The target is an ArsR family transcriptional regulator from Sphingomonadales.

Target sequence: MKPTDLSELKANAASMAQRLKVMSHPERLLMLCRMDEGEASVTELVALTGLSQSGVSQHLALLRAENVVSVRVDANTRWYSLRDPIVSGVIHTLCHLCEVTQAEGACPLPVQKQA

Starting minibinder sequence: SDDGLSEEEKRERRRRLKRLLRMAIEWLGKKIEEAIENGDEEDEEELKKAMLHREALKMMYDDL

In silico complex, binder last:
Amino acid sequence: MKPTDLSELKANAASMAQRLKVMSHPERLLMLCRMDEGEASVTELVALTGLSQSGVSQHLALLRAENVVSVRVDANTRWYSLRDPIVSGVIHTLCHLCEVTQAEGACPLPVQKQA
Amino acid sequence: SDDGLSEEEKRERRRRLKRLLRMAIEWLGKKIEEAIENGDEEDEEELKKAMLHREALKMMYDDL
């Protein structure tokens, strides 16, 4: 690997790590795992997390500010999705490991329901 | 903010998140080793992505 390649790797990793710091809250990670499956509305994320609508919206604002998620508006509904493939890949890895280790000791989330 | 969590709950959540990050770092390390070992048909781009993801997770882990 060339020296320039190492510099790019570390700079890209640092930028990604900063964006992923917002995942330190279990409910945000739960929402990110849902968005790994496809875009989600605020209503879906409220139902998933059990947080208030304003609580979910505050978390989504933090995720948007760090460019982890994006939003599109369709017929007065806000649809949230993971923003770019590289960040999504990291989130996918974490959410996959949560699923396969569903023992509470290994995953910071409550046990997810399949419904 | 809506975190009505005690300091003990916050510490426990951080510890569990660190454990998940360590598991992911180790898992990616195994994937990278396996790709190198099995070799020669592994997409170089996918290997670079795994290395990037692992490095980012290590930085997250160190910041917690």

All structures and binding outcomes here are computed predictions, and none has been measured in an experiment.

With the starting binder as the reference, what does Leu52Glu/His53Phe do? It is expected to reduce affinity sharply. In the reference, binder Leu52 rests against target Leu9, Asn12, Ala13 and Met16, and binder His53 against target Met16, Gly89 and Val90. The variant cannot be placed reliably. A charge in that largely nonpolar patch may be costly, though neither replacement is tested alone.

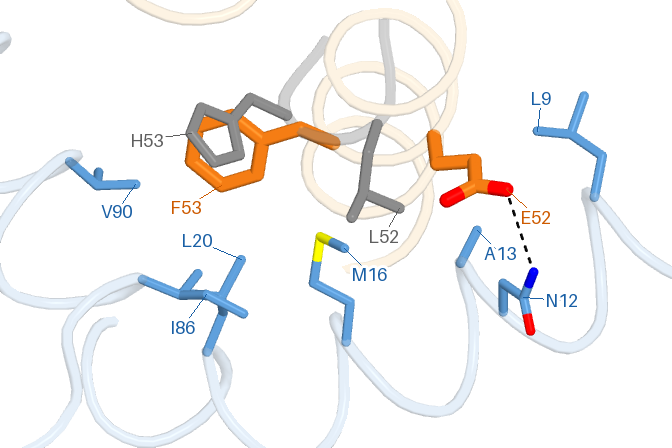
Leu52Glu/His53Phe, with old side chains in gray, new ones in orange and target residues, including Leu9, Met16 and Val90, in blue. Dashes in these pictures mark polar contacts in a single prediction; a bond that most other predictions lack is treated as absent in the text.

How does Arg19Lys/His53Tyr fare? This pair is expected to enhance affinity and becomes the reference. Binder Tyr53 keeps target Gly89 and Val90 and trades Met16 for Ile86, while binder position 19 loses a hydrogen bond to the backbone of target Gly105. The larger ring may suit this nonpolar surface, but its contribution is not isolated.

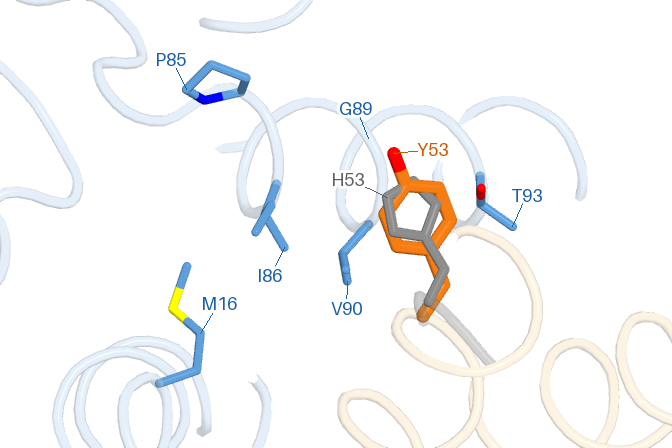
His53Tyr beside target Met16, Ile86, Gly89 and Val90.

What follows from Asp2Glu/Asp63Asn? Enhanced affinity is expected, and both replacements are kept. Binder Asn63 still lies against target Ser24 and adds a hydrogen bond, whereas binder Glu2 has no lasting contact. The amide, which can both donate and accept hydrogen bonds, is a plausible source of the gain.

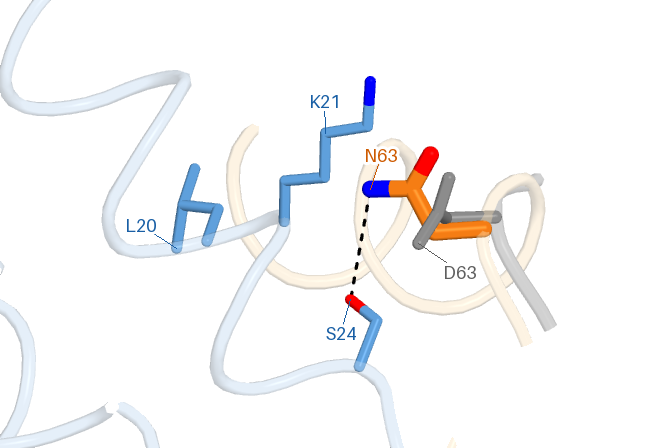
Asp63Asn near target Leu20, Lys21 and Ser24.

What happens with Leu20Ala/Tyr53Leu? Affinity is expected to fall steeply, so the reference stays. Binder Leu20 sits among target Leu94, Leu97, Cys98, Pro108 and Leu109, a cluster that alanine hardly reaches. Leucine at binder position 53 also lets go of target Ile86. Both replacements probably sacrifice hydrophobic packing.

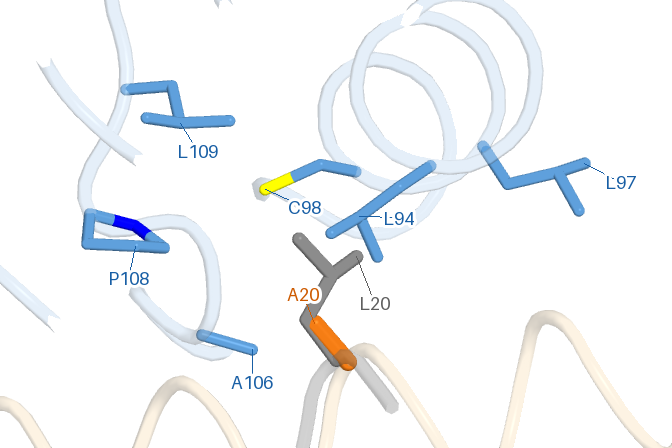
Leu20Ala amid target Leu94, Leu97, Cys98 and Pro108.

Where does Arg13Glu/Leu17Ile/Tyr53Met lead? It is expected to reduce affinity greatly, and no dependable complex emerges. In the reference, binder Arg13 forms a salt bridge with target Glu27 and a hydrogen bond to the backbone of target Thr49. Reversing its charge could create repulsion, although reshaping two packing side chains may matter too.

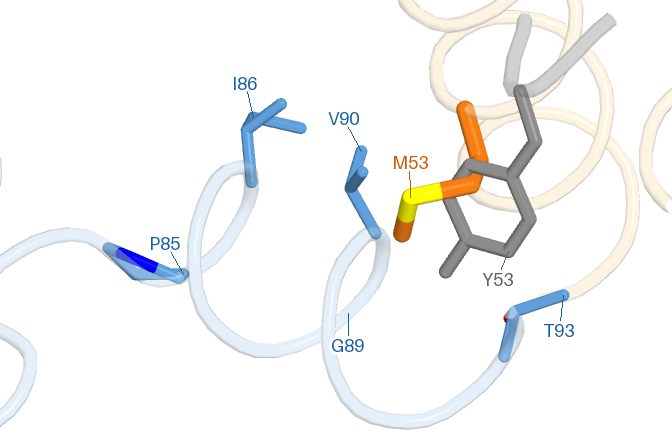
Tyr53Met beside target Ile86, Gly89 and Val90.

How does Arg16Phe/Ala24Asp compare with the reference? A large reduction in affinity is expected, with the binder's position left uncertain. Binder Arg16 normally leans on target Pro108, and binder Ala24 just brushes target Thr93, Leu94 and Leu97. Aspartate may be hard to accommodate so near those leucines, where its charge would have little access to water.

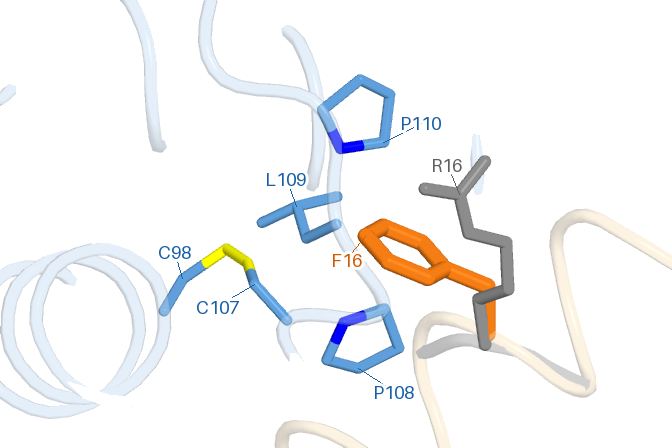
Arg16Phe, laid onto the reference pose, near target Cys107, Pro108 and Leu109.

What about Leu28Arg/Tyr53Phe/Ala56Ser? This trial is expected to reduce affinity severely and yields no trustworthy placement. In the reference, binder Leu28 meets target Thr93, and binder Ala56 meets target Leu20. Making both more polar while removing the tyrosine hydroxyl offers several possible causes that cannot be separated.

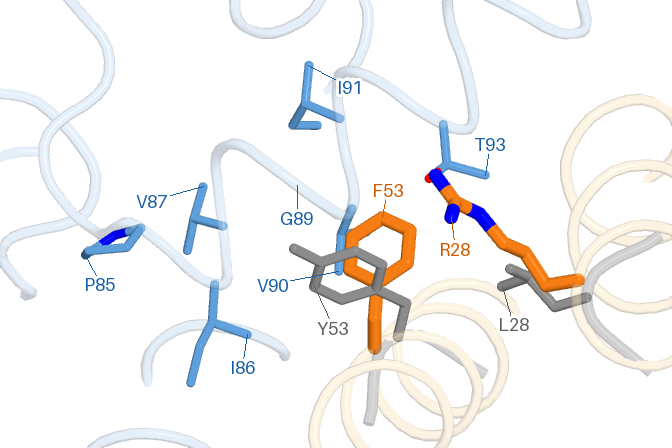
Leu28Arg/Tyr53Phe, overlaid on the reference pose, with target Ile86, Val90 and Thr93.

What is the effect of Arg14Lys/Leu17Lys/Met59Ile? Much weaker binding is predicted. Binder Leu17 contacts target Pro26, Leu29 and Leu109, but lysine there only grazes target Ser24. Binder position 59 swaps target Leu20 for Ala13, while binder position 14 has little contact to lose. Giving up the nonpolar contacts of Leu17 seems the likeliest cost.

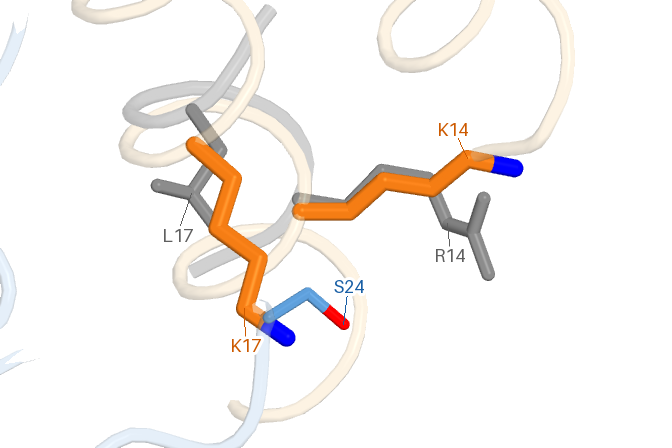
Arg14Lys/Leu17Lys with target Ser24, the old binder laid onto the new pose.

Does Lys19Gln/Ala24Glu change the picture? It is expected to reduce affinity markedly, leaving no reliable bound arrangement. Binder Lys19 has no stable partner in the reference, so suspicion falls on position 24, where a carboxylate would again approach target Leu94 and Leu97.

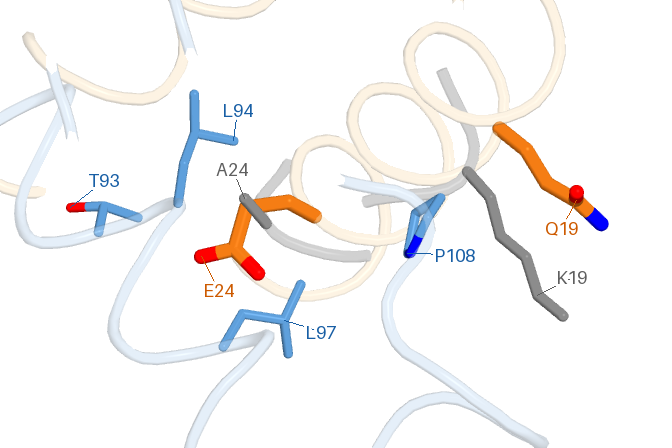
Lys19Gln/Ala24Glu near target Thr93, Leu94, Leu97 and Pro108.

What comes of Arg16Trp/Ala24Leu? Expected affinity drops sharply, and the binder again has no convincing placement. Leucine is nonpolar, so binder position 24 may simply lack room beside target Leu94 and Leu97. However, exchanging binder Arg16 for a bulky ring at target Pro108 could also be responsible.

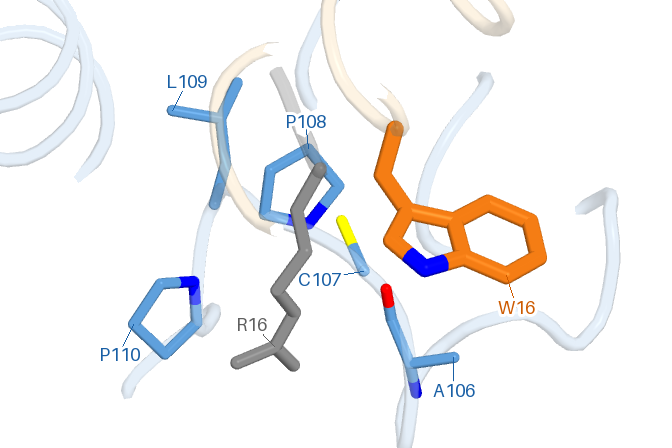
Arg16Trp alongside target Ala106 through Pro110.

How does the binder respond to Ala35Leu/Leu64Ala? Affinity is expected to stay about level, and the reference is retained. Binder position 35 makes no persistent contact in either form. Shortening binder Leu64 loosens its contact with target Ser24, which suggests that this terminal packing contributes little.

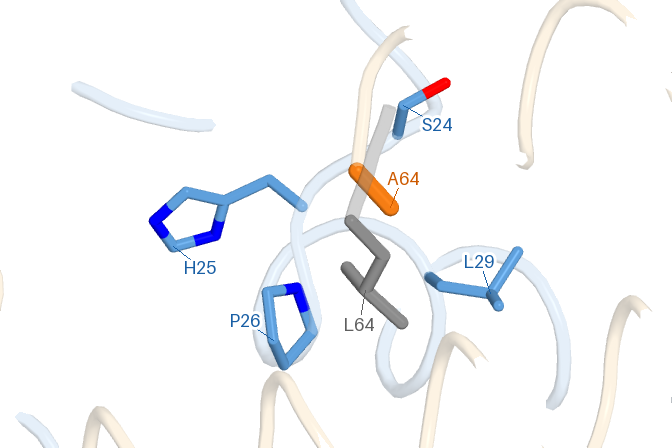
Leu64Ala near target Ser24, His25, Pro26 and Leu29.

What does Ala24Gly/Leu57Val/Leu64Thr bring? It is expected to enhance affinity, and all three replacements carry forward. Binder Gly24 skims target Leu94 and Leu97, binder Val57 keeps target Leu94 but loses Val90, and binder Thr64 only brushes target Ser24. These lighter contacts do not explain the gain. Smaller side chains may let the binder settle differently, since its Arg13 now reaches target Pro26 and Pro110.

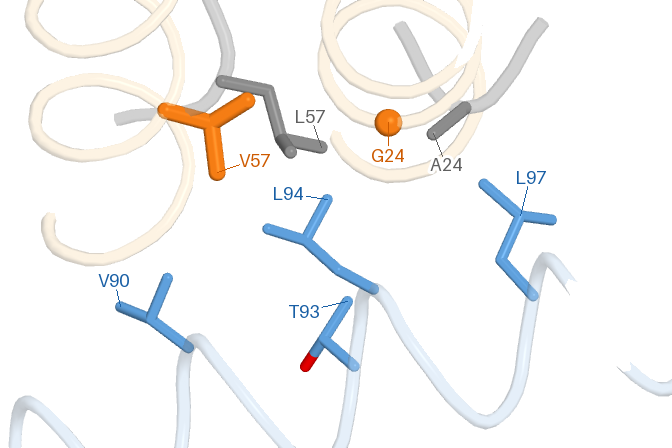
Ala24Gly/Leu57Val facing target Val90, Thr93, Leu94 and Leu97.

And Glu34Arg/Thr64Ala? Predicted affinity is essentially unchanged, so neither is adopted. Binder position 34 has no regular target partner with either charge, and alanine at position 64 touches target Ser24 as faintly as threonine does.

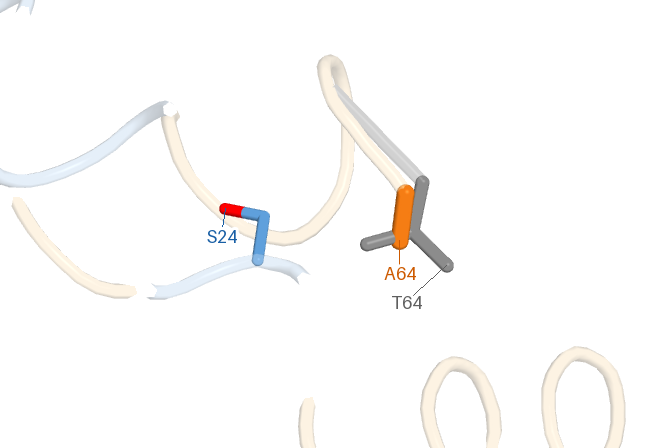
Thr64Ala next to target Ser24.

What results from Leu20Ala/Lys31Tyr? The pair is expected to reduce affinity strongly. Binder position 20 gives up its packing against target Leu94, Cys98, Pro108 and Leu109, while binder position 31 stays out of steady contact. Two large losses now share Leu20Ala, suggesting that this leucine is an anchor.

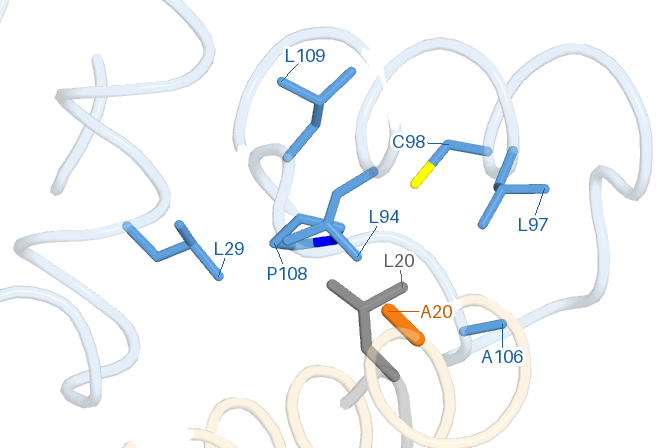
Leu20Ala with target Leu94, Cys98, Ala106, Pro108 and Leu109.

How does Lys10Glu/Gly24Ala/Trp27Tyr turn out? Reduced affinity is expected. Binder Tyr27 meets target Thr93 and Leu97 as tryptophan does, binder Ala24 still only skims the target, and binder position 10 has no firm contact. The contacts leave the cause open, though a smaller ring may cover less surface and the restored methyl may crowd the helices.

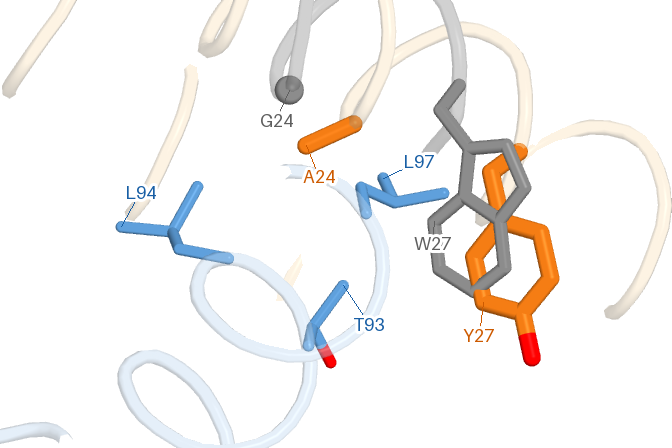
Gly24Ala/Trp27Tyr opposite target Thr93, Leu94 and Leu97.

What happens with Arg13Phe/Met59Ile? It is expected to enhance affinity and becomes the reference. Binder position 13 loses its salt bridge to target Glu27, but the ring lies against target Ser24, His25, Pro26, Leu29 and Pro108. The binder shifts, and its Ile59 contacts target Leu9, Ala13 and Ala17. Broad aromatic packing may outweigh the lost charge pair, although isoleucine could share the credit.

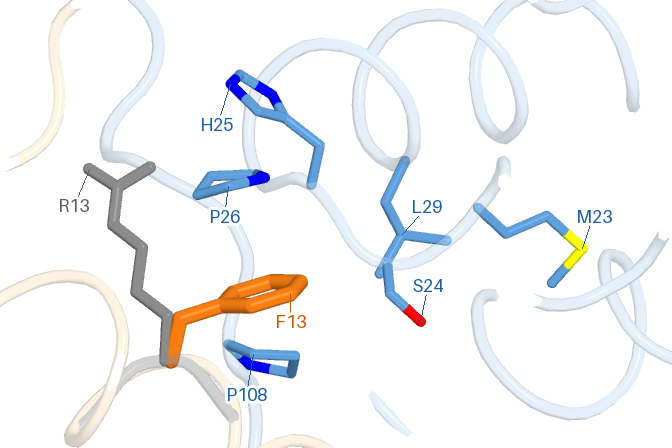
Arg13Phe among target Ser24, His25, Pro26, Leu29 and Pro108, with the old binder laid onto the new pose.

What does Ser1Asn/Thr64Ala do? It is expected to reduce affinity. Binder position 1 has no consistent contact before or after, and position 64 loses only a faint touch on target Ser24. Elsewhere, binder Leu52 leaves target Asp5 while new hydrogen bonds appear, so the contacts offer no clear explanation.

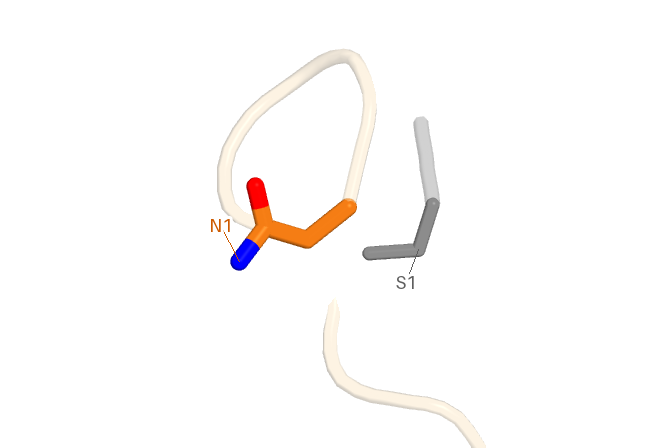
Ser1Asn, with the old binder laid onto the new pose and no target residue near enough to draw.

How does Arg16Asp/Leu20Phe fare? Lower affinity is predicted, and the reference stands. Binder Asp16 loses arginine's hydrogen bond to the backbone of target Cys107 and scarcely reaches Pro108. Binder Phe20 keeps the leucine's partners and adds target Cys107. The lost arginine contacts may explain the decline, though the ring might also fit less comfortably.

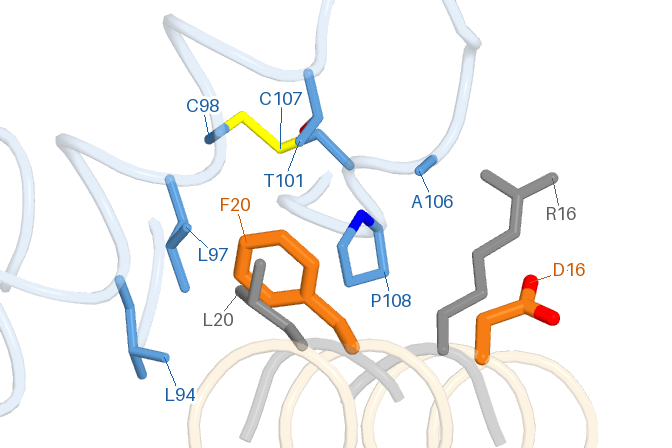
Arg16Asp/Leu20Phe near target Leu94, Leu97, Cys98, Cys107 and Pro108.

The best design is the reference established by Arg13Phe/Met59Ile, and it is expected to bind far more strongly than the starting binder. Altogether it carries Asp2Glu/Arg13Phe/Arg19Lys/Ala24Gly/His53Tyr/Leu57Val/Met59Ile/Asp63Asn/Leu64Thr.

Final sequence: SEDGLSEEEKREFRRRLKKLLRMGIEWLGKKIEEAIENGDEEDEEELKKAMLYREAVKIMYDNT

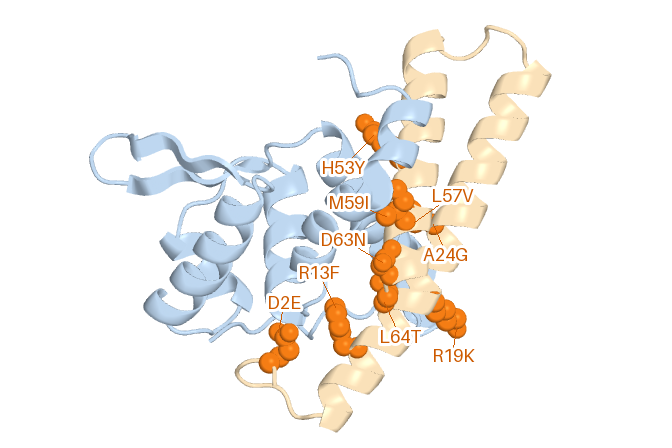
The whole final complex, with the target in pale blue, the binder in pale orange and side chains that differ from the start as orange spheres.

For this target, the predictions favor a mostly hydrophobic face spread across two helices, though each preference is inferred from replacements made in combination. On the binder's first helix, they favor Leu20 in the cluster of target Leu94, Leu97, Cys98 and Pro108, and Phe13 against the target surface around Pro26. Binder Leu17 packs alongside, Arg16 bonds to the backbone of target Cys107, and Trp27 covers target Thr93, His96 and Leu97. Binder position 24 does best when tiny, as glycine.

On the binder's second helix, the favored set has Leu52 and Ile59 against the target helix around Leu9, Tyr53 and Val57 at target Gly89 and Val90, and Met60 at target Leu20 and Met23. A neutral amide appears to suit binder position 63, although its hydrogen bond to target Ser24 is absent from the final complex. Within the binder, the predictions argue against shrinking Leu20, enlarging position 24, making positions 13 or 16 acidic, giving up Tyr53, or putting charges at the packing positions 17, 28 and 52.